# Substitutions at the interface of an antibody Fv with MW0995

## The starting design

The starting design is an antibody Fv modelled against a largely helical surface of UPF0358 protein MW0995 from Staphylococcus aureus. All structures and binding effects described here are computed, not measured.

Target sequence: MAKQATMKNAALKQLTKDADEILHLIKVQLDNLTLPSCPLYEEVLDTQMFGLQKEVDFAVKLGLVDREDGKQIMLRLEKELSKLHEAFTLV

Starting Fv, numbered sequentially along each chain: VH: QVQLVQSGAEVKKPGASVKVSCKAFGYTFTSFSIHWVRQAPGQGLEWVGWILPGIDITRYAQKFQGRVTMTRDTSISTAYMELSRLRSDDTAVYYCARRLPKSWGGPFAYWGQGTMVTVSS VL: DIQMTQSPSSVSASVGDRVTIACQASQSDFNILNWYQQRPGKAPQLLIYKTSRLKSGVPSRFSGSGSGTDFTLTINSLQPEDFATYYCQQKRYGLSTFGGGTKLEIK

Predicted complex (target, then binder):
């Protein structure tokens, strides 16, 4: 009981940390839309989102994370990613 | 205006390879991915993969892993798709496509005219 | 793996009719769904993206809707130029899948 609860807490904490790293990249890009930086390939962020989804799926299969909590992790990133794509102005 | 112009039709024998080119006009070639989509006669569309010309990274649909290679030459703004060990069911029109710049998720707004590849003995 | 089921595979209709085409995804979360029109001998052309957003220049008689796994393309008051094949496309995190297509023929 305590050992499994500790594992569940660790899994959710790790997934949240991994999600926050991606979220940071999205927010940095949002803050720098007008700067002369290298263009962001959507496919790079897509690949990171794919990897995180695989981590979430794994944790849910092991019973370490509820399906709904995994969904909310991905939804938070999707909302910010949508802002990035809507903010990108036609040059 | 954005334009993608592809190489001409090819006729190949089974076991051979084919390399289709896609030359980009009207935008900074290294700033957008190029996707490849094929269509067998009378059939639907099938996604093959993408290349990121600026950093030379590729991803292929599982079905084509091991037989397809996507490359580019940034000096002439041209992407390439090479398919090896051709079979008769590789007969198709091969398209290159580029995403709409303002839409996350990669809707293909710009398409090449297509390259017919016929594989027959 | 993304799976797309598109129906019907063909439909016959007359100029002025209303036609609805359906697309069903295998998973309900985080799907991006686009619609393309393809005329015979031509490359596909983007029609609708993100479920319901019309590409610039697409007539308002076209509309898209849906949520979860179920998506539709509706064409109101068919015109002669609308007789073509229509494809849905689902993209999820760098992977892309097209539906099987719906051929819209003149009755």
């Amino acid at each position: 009981m305590a050992k499994q609860a500790t594992m569940k807490n660790a899994a959710l904490k790790q997934l949240t940390k991994d999600a926050d790293e991606i979220l940071h990249l999205i927010k940095v890009q949002l803050d720098n839309l007008t700067l002369p930086s290298c263009p962001l390939y959507e496919e790079v962020l897509d690949t990171q989102m794919f990897g995180l989804q695989k981590e979430v799926d794994f944790a849910v299969k092991l019973g370490l994370v509820d399906r709904e909590d995994g969904k909310q992790i991905m939804l938070r990133l999707e909302k910010e990613l949508s802002k990035l794509h809507e903010a990108f102005t036609l040059v | 205006q954005v334009q993608l112009v592809q190489s001409g039709a090819e006729v190949k024998k089974p076991g051979a390879s084919v390399k289709v080119s896609c030359k980009a006009f009207g935008y900074t070639f290294t700033s957008f991915s190029i996707h490849w989509v094929r269509q067998a006669p009378g059939q639907g569309l099938e996604w093959v993969g993408w290349i990121l010309p600026g950093i030379d990274i590729t991803r292929y649909a599982q079905k084509f892993q091991g037989r397809v290679t996507m490359t580019r030459d940034t000096s002439i703004s041209t992407a390439y798709m090479e398919l090896s060990r051709l079979r008769s069911d590789d007969t198709a029109v091969y398209y290159c496509a580029r995403r709409l710049p303002k839409s996350w998720g990669g809707p293909f707004a710009y398409w090449g005219q297509g390259t017919m590849v016929t594989v027959s003995s | 793996d993304i799976q797309m089921t598109q129906s019907p595979s063909s439909v016959s209709a007359s100029v002025g009719d209303r036609v609805t085409i359906a697309c069903q995804a295998s998973q309900s979360d985080f799907n991006i769904l686009n619609w393309y029109q393809q005329r015979p001998g031509k490359a596909p052309q983007l029609l609708i993206y993100k479920t319901s957003r019309l590409k610039s220049g697409v007539p308002s008689r076209f509309s898209g809707s849906g949520s979860g796994t179920d998506f539709t393309l509706t064409i109101n008051s068919l015109q002669p130029e609308d007789f073509a094949t229509y494809y849905c496309q689902q993209k999820r995190y760098g992977l892309s899948t097209f539906g099987g297509g719906t051929k819209l023929e003149i009755k």

The Fv sits over an acidic patch formed by target Glu42, Glu43 and Asp46, with salt bridges from heavy-chain Arg99 and light-chain Lys91. Heavy-chain CDR-H1 and CDR-H2 meet the loop at target Tyr41, while heavy-chain Trp104 reaches target Leu81 and His85. Light-chain Phe30 and Tyr93 lie against target Met74 and Glu78, and the tyrosine also covers target Met49, Phe50 and Gln53.

## The acidic patch and its neighbouring loop

In trial 1, heavy-chain Ser31Asp, applied to the starting design, is predicted to be binding-neutral. This CDR-H1 serine grazes target Pro39 and Tyr41, and the aspartate grazes only the latter, so little contact is at stake. The starting design remains the running best.

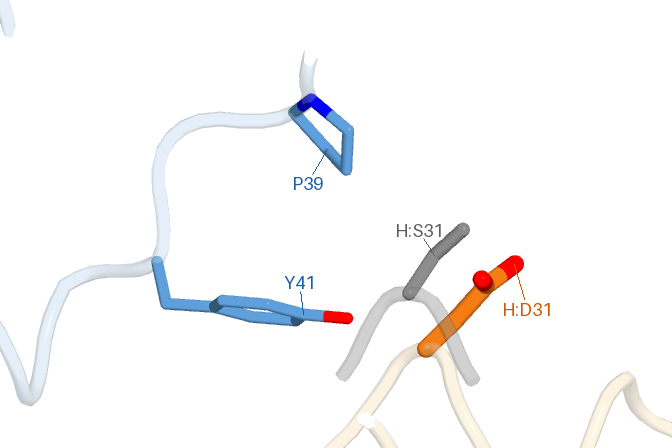
Heavy-chain Ser31Asp near target Pro39 and Tyr41, with the old side chain gray, the new one orange and target residues blue. Throughout, dashed lines are the polar contacts of just the one model drawn; the text counts only contacts that most of the models share.

When heavy-chain Arg99Lys is introduced in trial 2, the modelled complex is tighter. In CDR-H3, arginine forms a salt bridge with target Glu42, whereas lysine pairs with both Glu42 and Glu43, perhaps because its compact charged group fits between them. Light-chain Ile32 and Lys50 also gain contact with target His85, although some contacts elsewhere lapse. The substitution is carried forward.

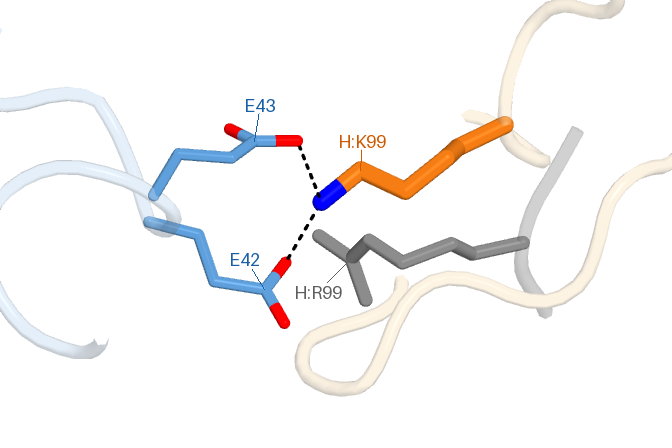
Heavy-chain Arg99Lys with target Glu42 and Glu43.

In trial 3, heavy-chain Lys102Asn and Trp104Pro are expected to weaken binding. The asparagine reaches target Val91, but proline retains only target His85 and Phe88 from the broad tryptophan footprint and loses the hydrogen bond to His85. Reduced coverage or a constrained CDR-H3 backbone may contribute, though neither substitution is tested alone. Both are discarded.

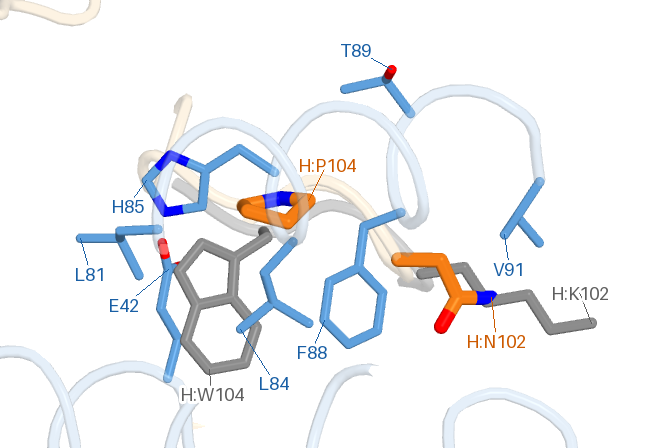
Heavy-chain Trp104Pro and Lys102Asn with target Glu42, His85, Phe88 and Val91.

Applied to the running best in trial 4, heavy-chain His35Arg and Lys99Tyr are predicted to disfavor binding strongly. Beforehand, the CDR-H1 histidine hydrogen-bonds to target Glu43 and the lysine pairs with target Glu42 and Glu43. The variant cannot be placed reliably, so crowding by two larger side chains is only a conjecture. Neither is kept.

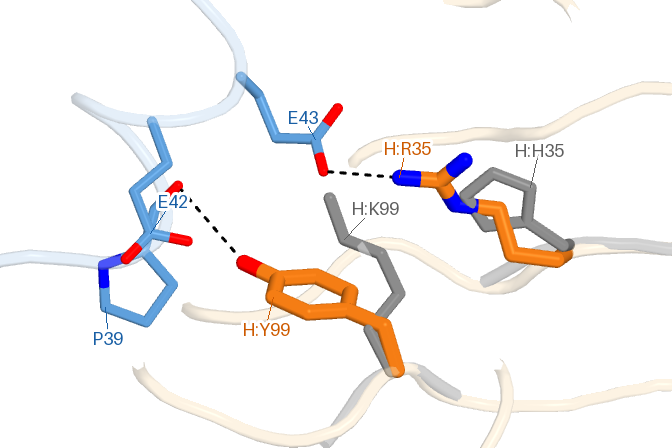
Heavy-chain Lys99Tyr and His35Arg near target Pro39, Glu42 and Glu43, with the old binder superposed on the new pose.

When heavy-chain Thr30Ile and Ile57Leu are introduced in trial 5, the predicted complex is slightly tighter. The new CDR-H1 isoleucine lacks the earlier backbone hydrogen bond to target Tyr41, and the CDR-H2 leucine just reaches target Thr47. Heavy-chain Ser33 settles against target Glu43 as heavy-chain His35 loses its hydrogen bond there. These contacts do not explain the small gain, but both substitutions are kept.

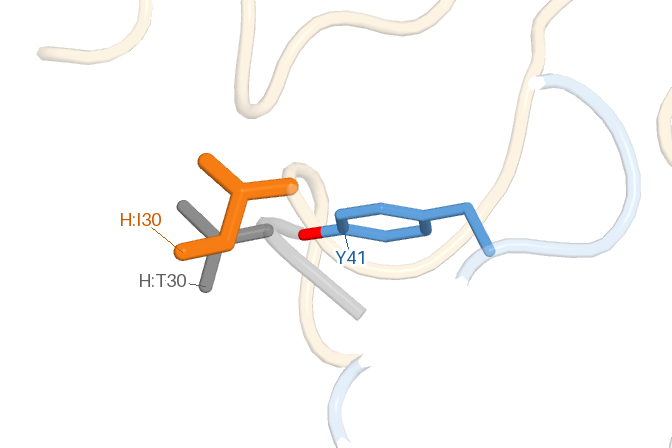
Heavy-chain Thr30Ile beside target Tyr41.

## CDR-H2, CDR-H3 and the adjoining light-chain loops

In trial 6, heavy-chain Trp104Thr and light-chain Lys50His are expected to leave binding as is. Threonine gives up target Leu45 and Leu84 but still meets His85 and Phe88, and it hydrogen-bonds to target Glu42. The CDR-L2 histidine trades hydrogen bonds to target His85 and Thr89 for contact with Phe88, while light-chain Arg53 gains hydrogen bonds to the target backbone. New polar contacts may offset the missing ring. The running best is unchanged.

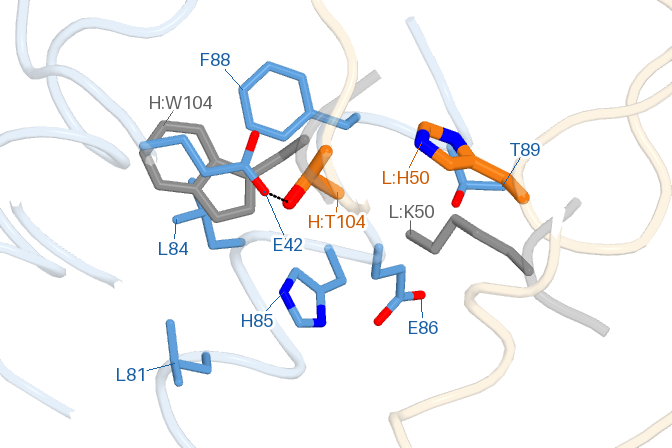
Heavy-chain Trp104Thr and light-chain Lys50His with target Glu42, His85, Phe88 and Thr89.

Applied together in trial 7, heavy-chain Leu52Phe and Leu57Arg disfavor predicted binding. The phenylalanine lies against target Leu40 and Tyr41 instead of Tyr41 and Glu43, and the arginine only brushes target Val44. The Fv shifts, parting heavy-chain Arg59 from target Phe50 and light-chain Phe30 from target Glu78. Added bulk in CDR-H2 may thus disturb distant contacts, and the pair is dropped.

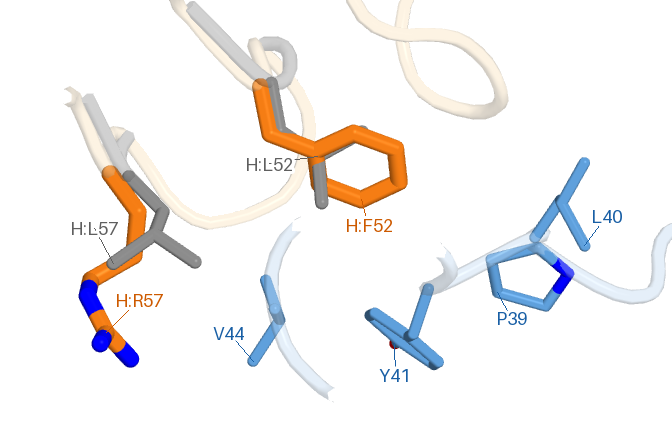
Heavy-chain Leu52Phe and Leu57Arg near target Leu40, Tyr41 and Val44, with the old binder superposed on the new pose.

When heavy-chain Ser33Lys and Leu52Arg are introduced in trial 8, the computed complex is weaker. Both replace neutral contacts to target Glu43 with salt bridges. However, heavy-chain Lys99 loses its bridge to target Glu42, and heavy-chain Trp104 its hydrogen bond to target His85. The added cations may compete with an existing partner of the acidic patch. Neither is retained.

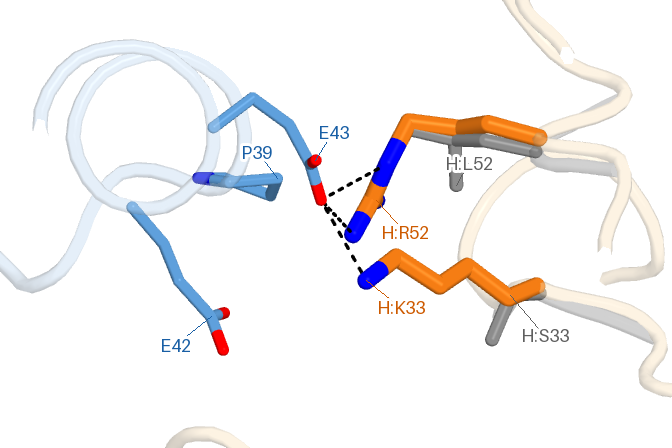
Heavy-chain Leu52Arg and Ser33Lys near target Glu42 and Glu43, with the old binder superposed on the new pose.

In trial 9, heavy-chain Gly105His and light-chain Arg53Gln are expected to weaken binding. Histidine preserves the CDR-H3 backbone hydrogen bond to target Glu42, but the CDR-L2 glutamine loses the arginine's contact with target Thr89. Heavy-chain Trp104 and light-chain Lys50 also lose hydrogen bonds to target His85. Either substitution could be responsible, and both are set aside.

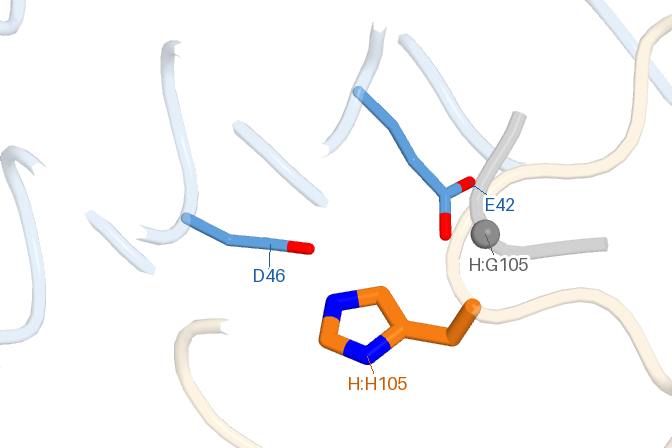
Heavy-chain Gly105His with target Glu42 and Asp46.

Applied to the running best in trial 10, heavy-chain Ser31Asp and light-chain Leu95Val are predicted to favor binding. Aspartate, like serine, only skims target Tyr41, and shortening the CDR-L3 leucine removes its contact with target Phe50, so the contacts offer no clear explanation. The neutral result of trial 1 points toward the valine or the combination, although the background differs. Both are carried forward.

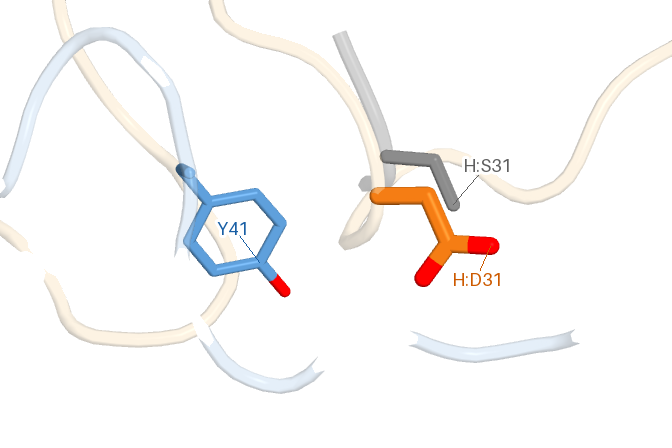
Heavy-chain Ser31Asp beside target Tyr41.

When heavy-chain Asp31Leu and Gly105Asn are introduced in trial 11, the modelled complex is weaker. The leucine stays peripheral, near target Ser37 and Pro39. Asparagine keeps the backbone hydrogen bond to target Glu42 and adds a hydrogen bond to target Asp46, yet light-chain contacts with target His85 and Thr89 are lost. Together with trial 9, this suggests that the loop prefers glycine, though neither trial isolates it. The pair is discarded.

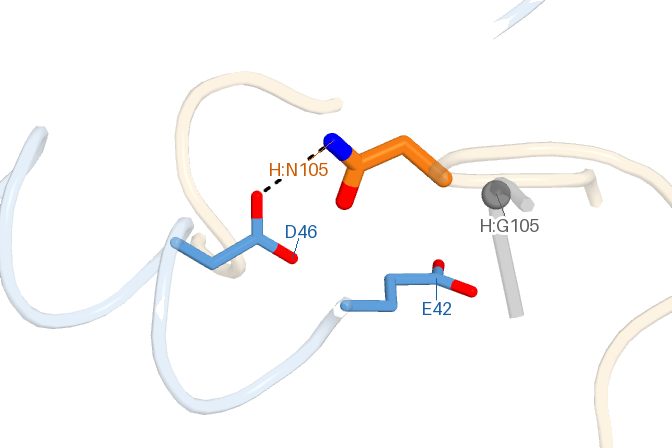
Heavy-chain Gly105Asn with target Glu42 and Asp46.

In trial 12, heavy-chain Leu52Tyr is expected to leave binding about the same. The ring exchanges leucine's contact with target Tyr41 for Pro39, Leu40 and Glu43, while heavy-chain Trp104 releases target Leu84. Gains and losses appear to cancel, so an aromatic ring here is not sufficient to explain trial 7. Leucine stays.

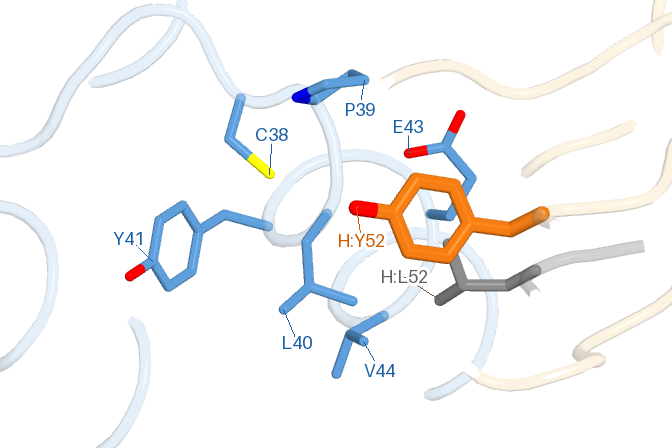
Heavy-chain Leu52Tyr with target Pro39, Leu40, Tyr41 and Glu43.

## The helical face and the interface rim

Applied to the running best in trial 13, light-chain Phe30Asn and Tyr93Ile strongly disfavor computed binding. In CDR-L1, asparagine meets target His85 in place of Glu78 and Ser82. In CDR-L3, isoleucine still covers target Met49, Phe50 and Gln53 but loses Met74 and the hydrogen bond to Glu78. The smaller residues probably cannot span the same helical surface, and both aromatics are retained.

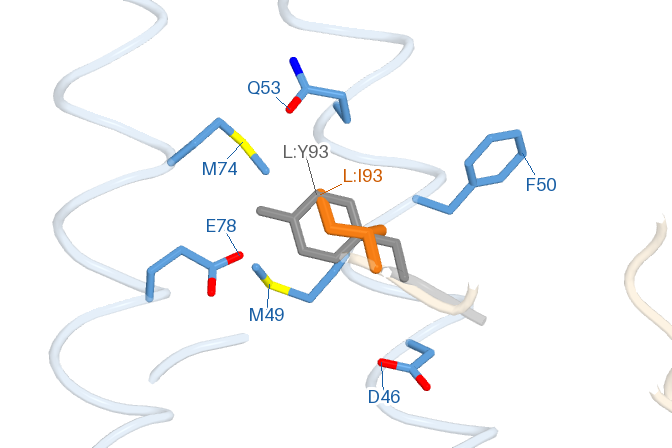
Light-chain Tyr93Ile with target Met49, Phe50, Gln53, Met74 and Glu78.

When the heavy-chain reversion Ile30Thr is introduced in trial 14, predicted binding is essentially no different. The backbone hydrogen bond to target Tyr41 returns, but light-chain Asp29 approaches the like charge of target Glu78, possibly cancelling any benefit. The running best keeps isoleucine.

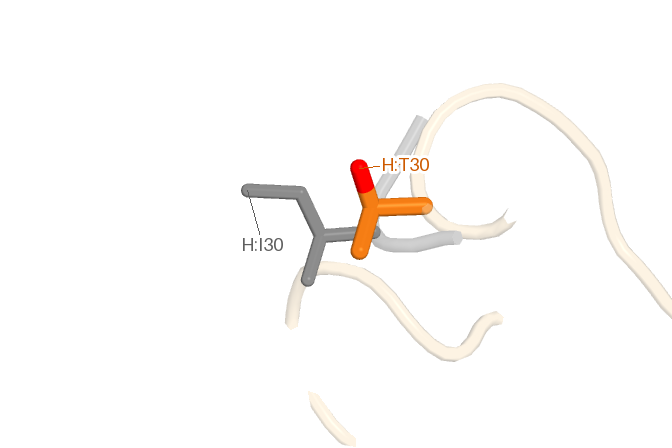
Heavy-chain Ile30Thr, with no target residue near enough to be drawn.

In trial 15, heavy-chain Phe108Leu and light-chain Ile32Leu are expected to improve binding. The CDR-H3 position makes no persistent target contact in either form, and the CDR-L1 position rests against target His85 in both. Target Leu81 passes from heavy-chain Trp104 to light-chain Phe30. Subtle repacking of the loops is plausible, but direct contacts do not account for the gain. Both substitutions join the running best.

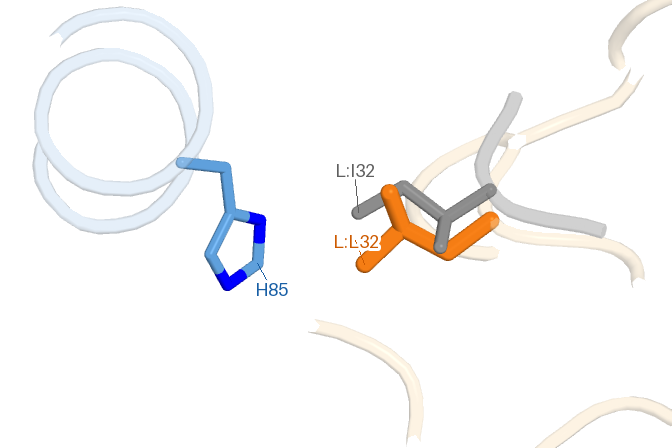
Light-chain Ile32Leu beside target His85.

Applied together in trial 16, light-chain Phe30Ser and Lys91Tyr are predicted to disfavor binding. Serine retains little of the ring's contact with target Glu78, Leu81 and His85. The CDR-L3 tyrosine hydrogen-bonds to target Asp46 but, being neutral, cannot replace the lysine's salt bridges to target Glu42 and Asp46. Either loss may matter, and the pair is dropped.

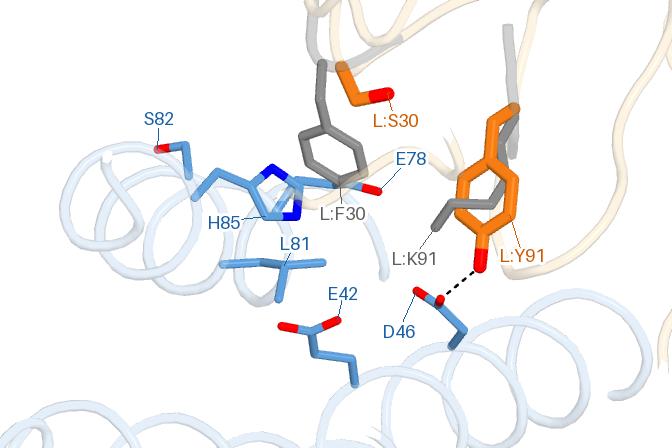
Light-chain Phe30Ser and Lys91Tyr with target Glu42, Asp46, Glu78, Leu81 and His85.

## The central loops around target Glu42

When heavy-chain Lys99Arg and Ser103Ala are introduced in trial 17, the modelled complex is weaker. By now the lysine only grazes target Glu42, whereas arginine forms salt bridges with Glu42 and Glu43 and a hydrogen bond to the backbone of target Pro39. Alanine, like serine, makes only marginal contact. Light-chain Leu32 loses target His85, but the contacts otherwise explain the decline poorly. Neither substitution is kept.

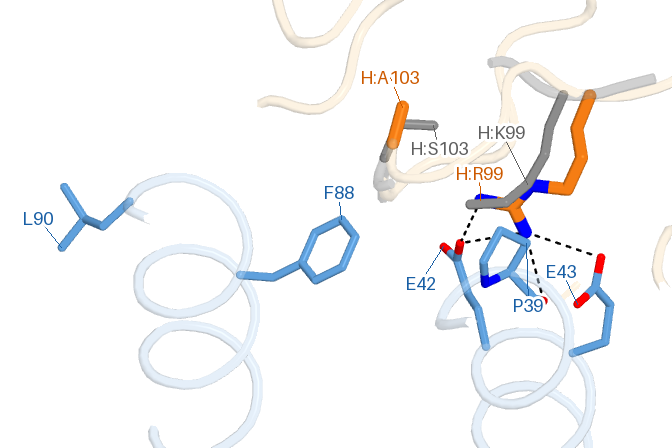
Heavy-chain Lys99Arg and Ser103Ala with target Pro39, Glu42, Glu43 and Phe88.

In trial 18, heavy-chain Ile55Asn and Lys99Arg are expected to weaken binding. The CDR-H2 position only brushes target Val44 before and after, and arginine again bridges target Glu42 and Glu43, while heavy-chain Trp104 loses target Phe88. Read with trials 2 and 17, this implicates arginine, whose bulkier head may cost more to accommodate than its salt bridges return. The running best stands.

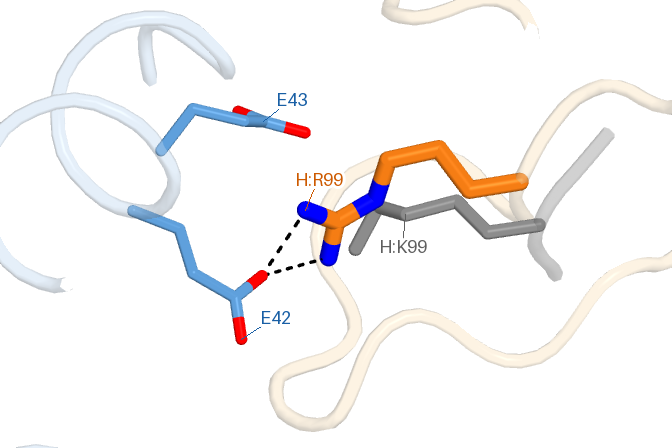
Heavy-chain Lys99Arg with target Glu42 and Glu43.

Applied to the running best in trial 19, heavy-chain Trp104Leu and light-chain Tyr93His are predicted to disfavor binding strongly. Leucine keeps the tryptophan's partners and adds target Leu40. Histidine loses target Met74 and the hydrogen bond to Glu78, as isoleucine does in trial 13. The shared loss suggests that tyrosine's reach and hydroxyl matter, although neither trial changes it alone. The pair is discarded.

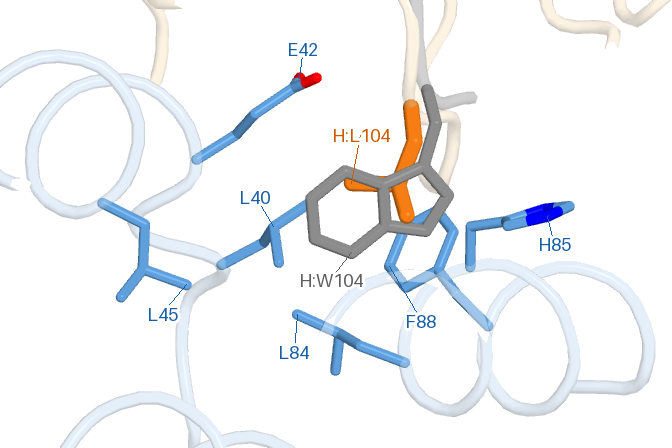
Heavy-chain Trp104Leu with target Leu40, Glu42, Leu45, Leu84, His85 and Phe88.

## The whole interface

The overall best design comes from trial 15. It carries heavy-chain Thr30Ile, Ser31Asp, Ile57Leu, Arg99Lys and Phe108Leu, with light-chain Ile32Leu and Leu95Val. Its predicted binding is far better than that of the starting design, and its interface is modelled with moderate confidence.

Final Fv: VH: QVQLVQSGAEVKKPGASVKVSCKAFGYTFIDFSIHWVRQAPGQGLEWVGWILPGIDLTRYAQKFQGRVTMTRDTSISTAYMELSRLRSDDTAVYYCARKLPKSWGGPLAYWGQGTMVTVSS VL: DIQMTQSPSSVSASVGDRVTIACQASQSDFNLLNWYQQRPGKAPQLLIYKTSRLKSGVPSRFSGSGSGTDFTLTINSLQPEDFATYYCQQKRYGVSTFGGGTKLEIK

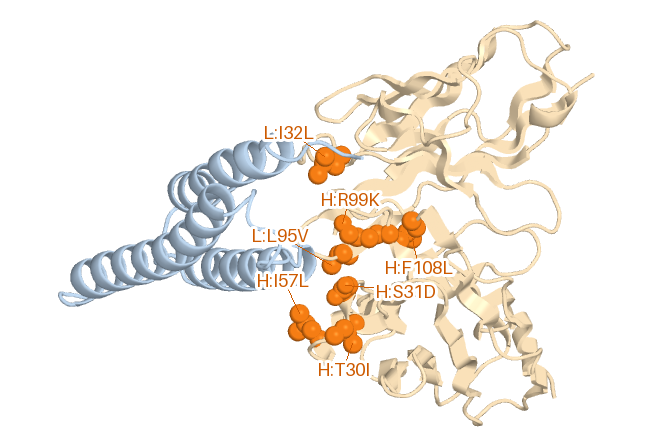
The final complex, with the target pale blue, the Fv pale orange and side chains that differ from the start as orange spheres.

On the target's helical face, the predictions favor aromatic side chains. Light-chain Tyr93 spans target Met49, Phe50, Gln53 and Met74 and hydrogen-bonds to Glu78, while light-chain Phe30 covers target Glu78, Leu81 and His85. Every pair of substitutions that removes either ring weakens predicted binding. Heavy-chain Trp104 links target Glu42 and Leu45 to Leu84, His85 and Phe88, although threonine is tolerated there alongside light-chain Lys50His.

At the acidic patch, the predictions favor light-chain Lys91 against target Glu42 and Asp46, lysine over arginine at heavy-chain position 99, and small residues nearby: heavy-chain Ser33 at target Glu43 and heavy-chain Gly105 at target Glu42. They argue against adding bulk or further cations at these positions, even when new salt bridges or hydrogen bonds appear. Beyond these anchors, the predicted gains accompany modest, mostly aliphatic substitutions at the rim or away from direct contact.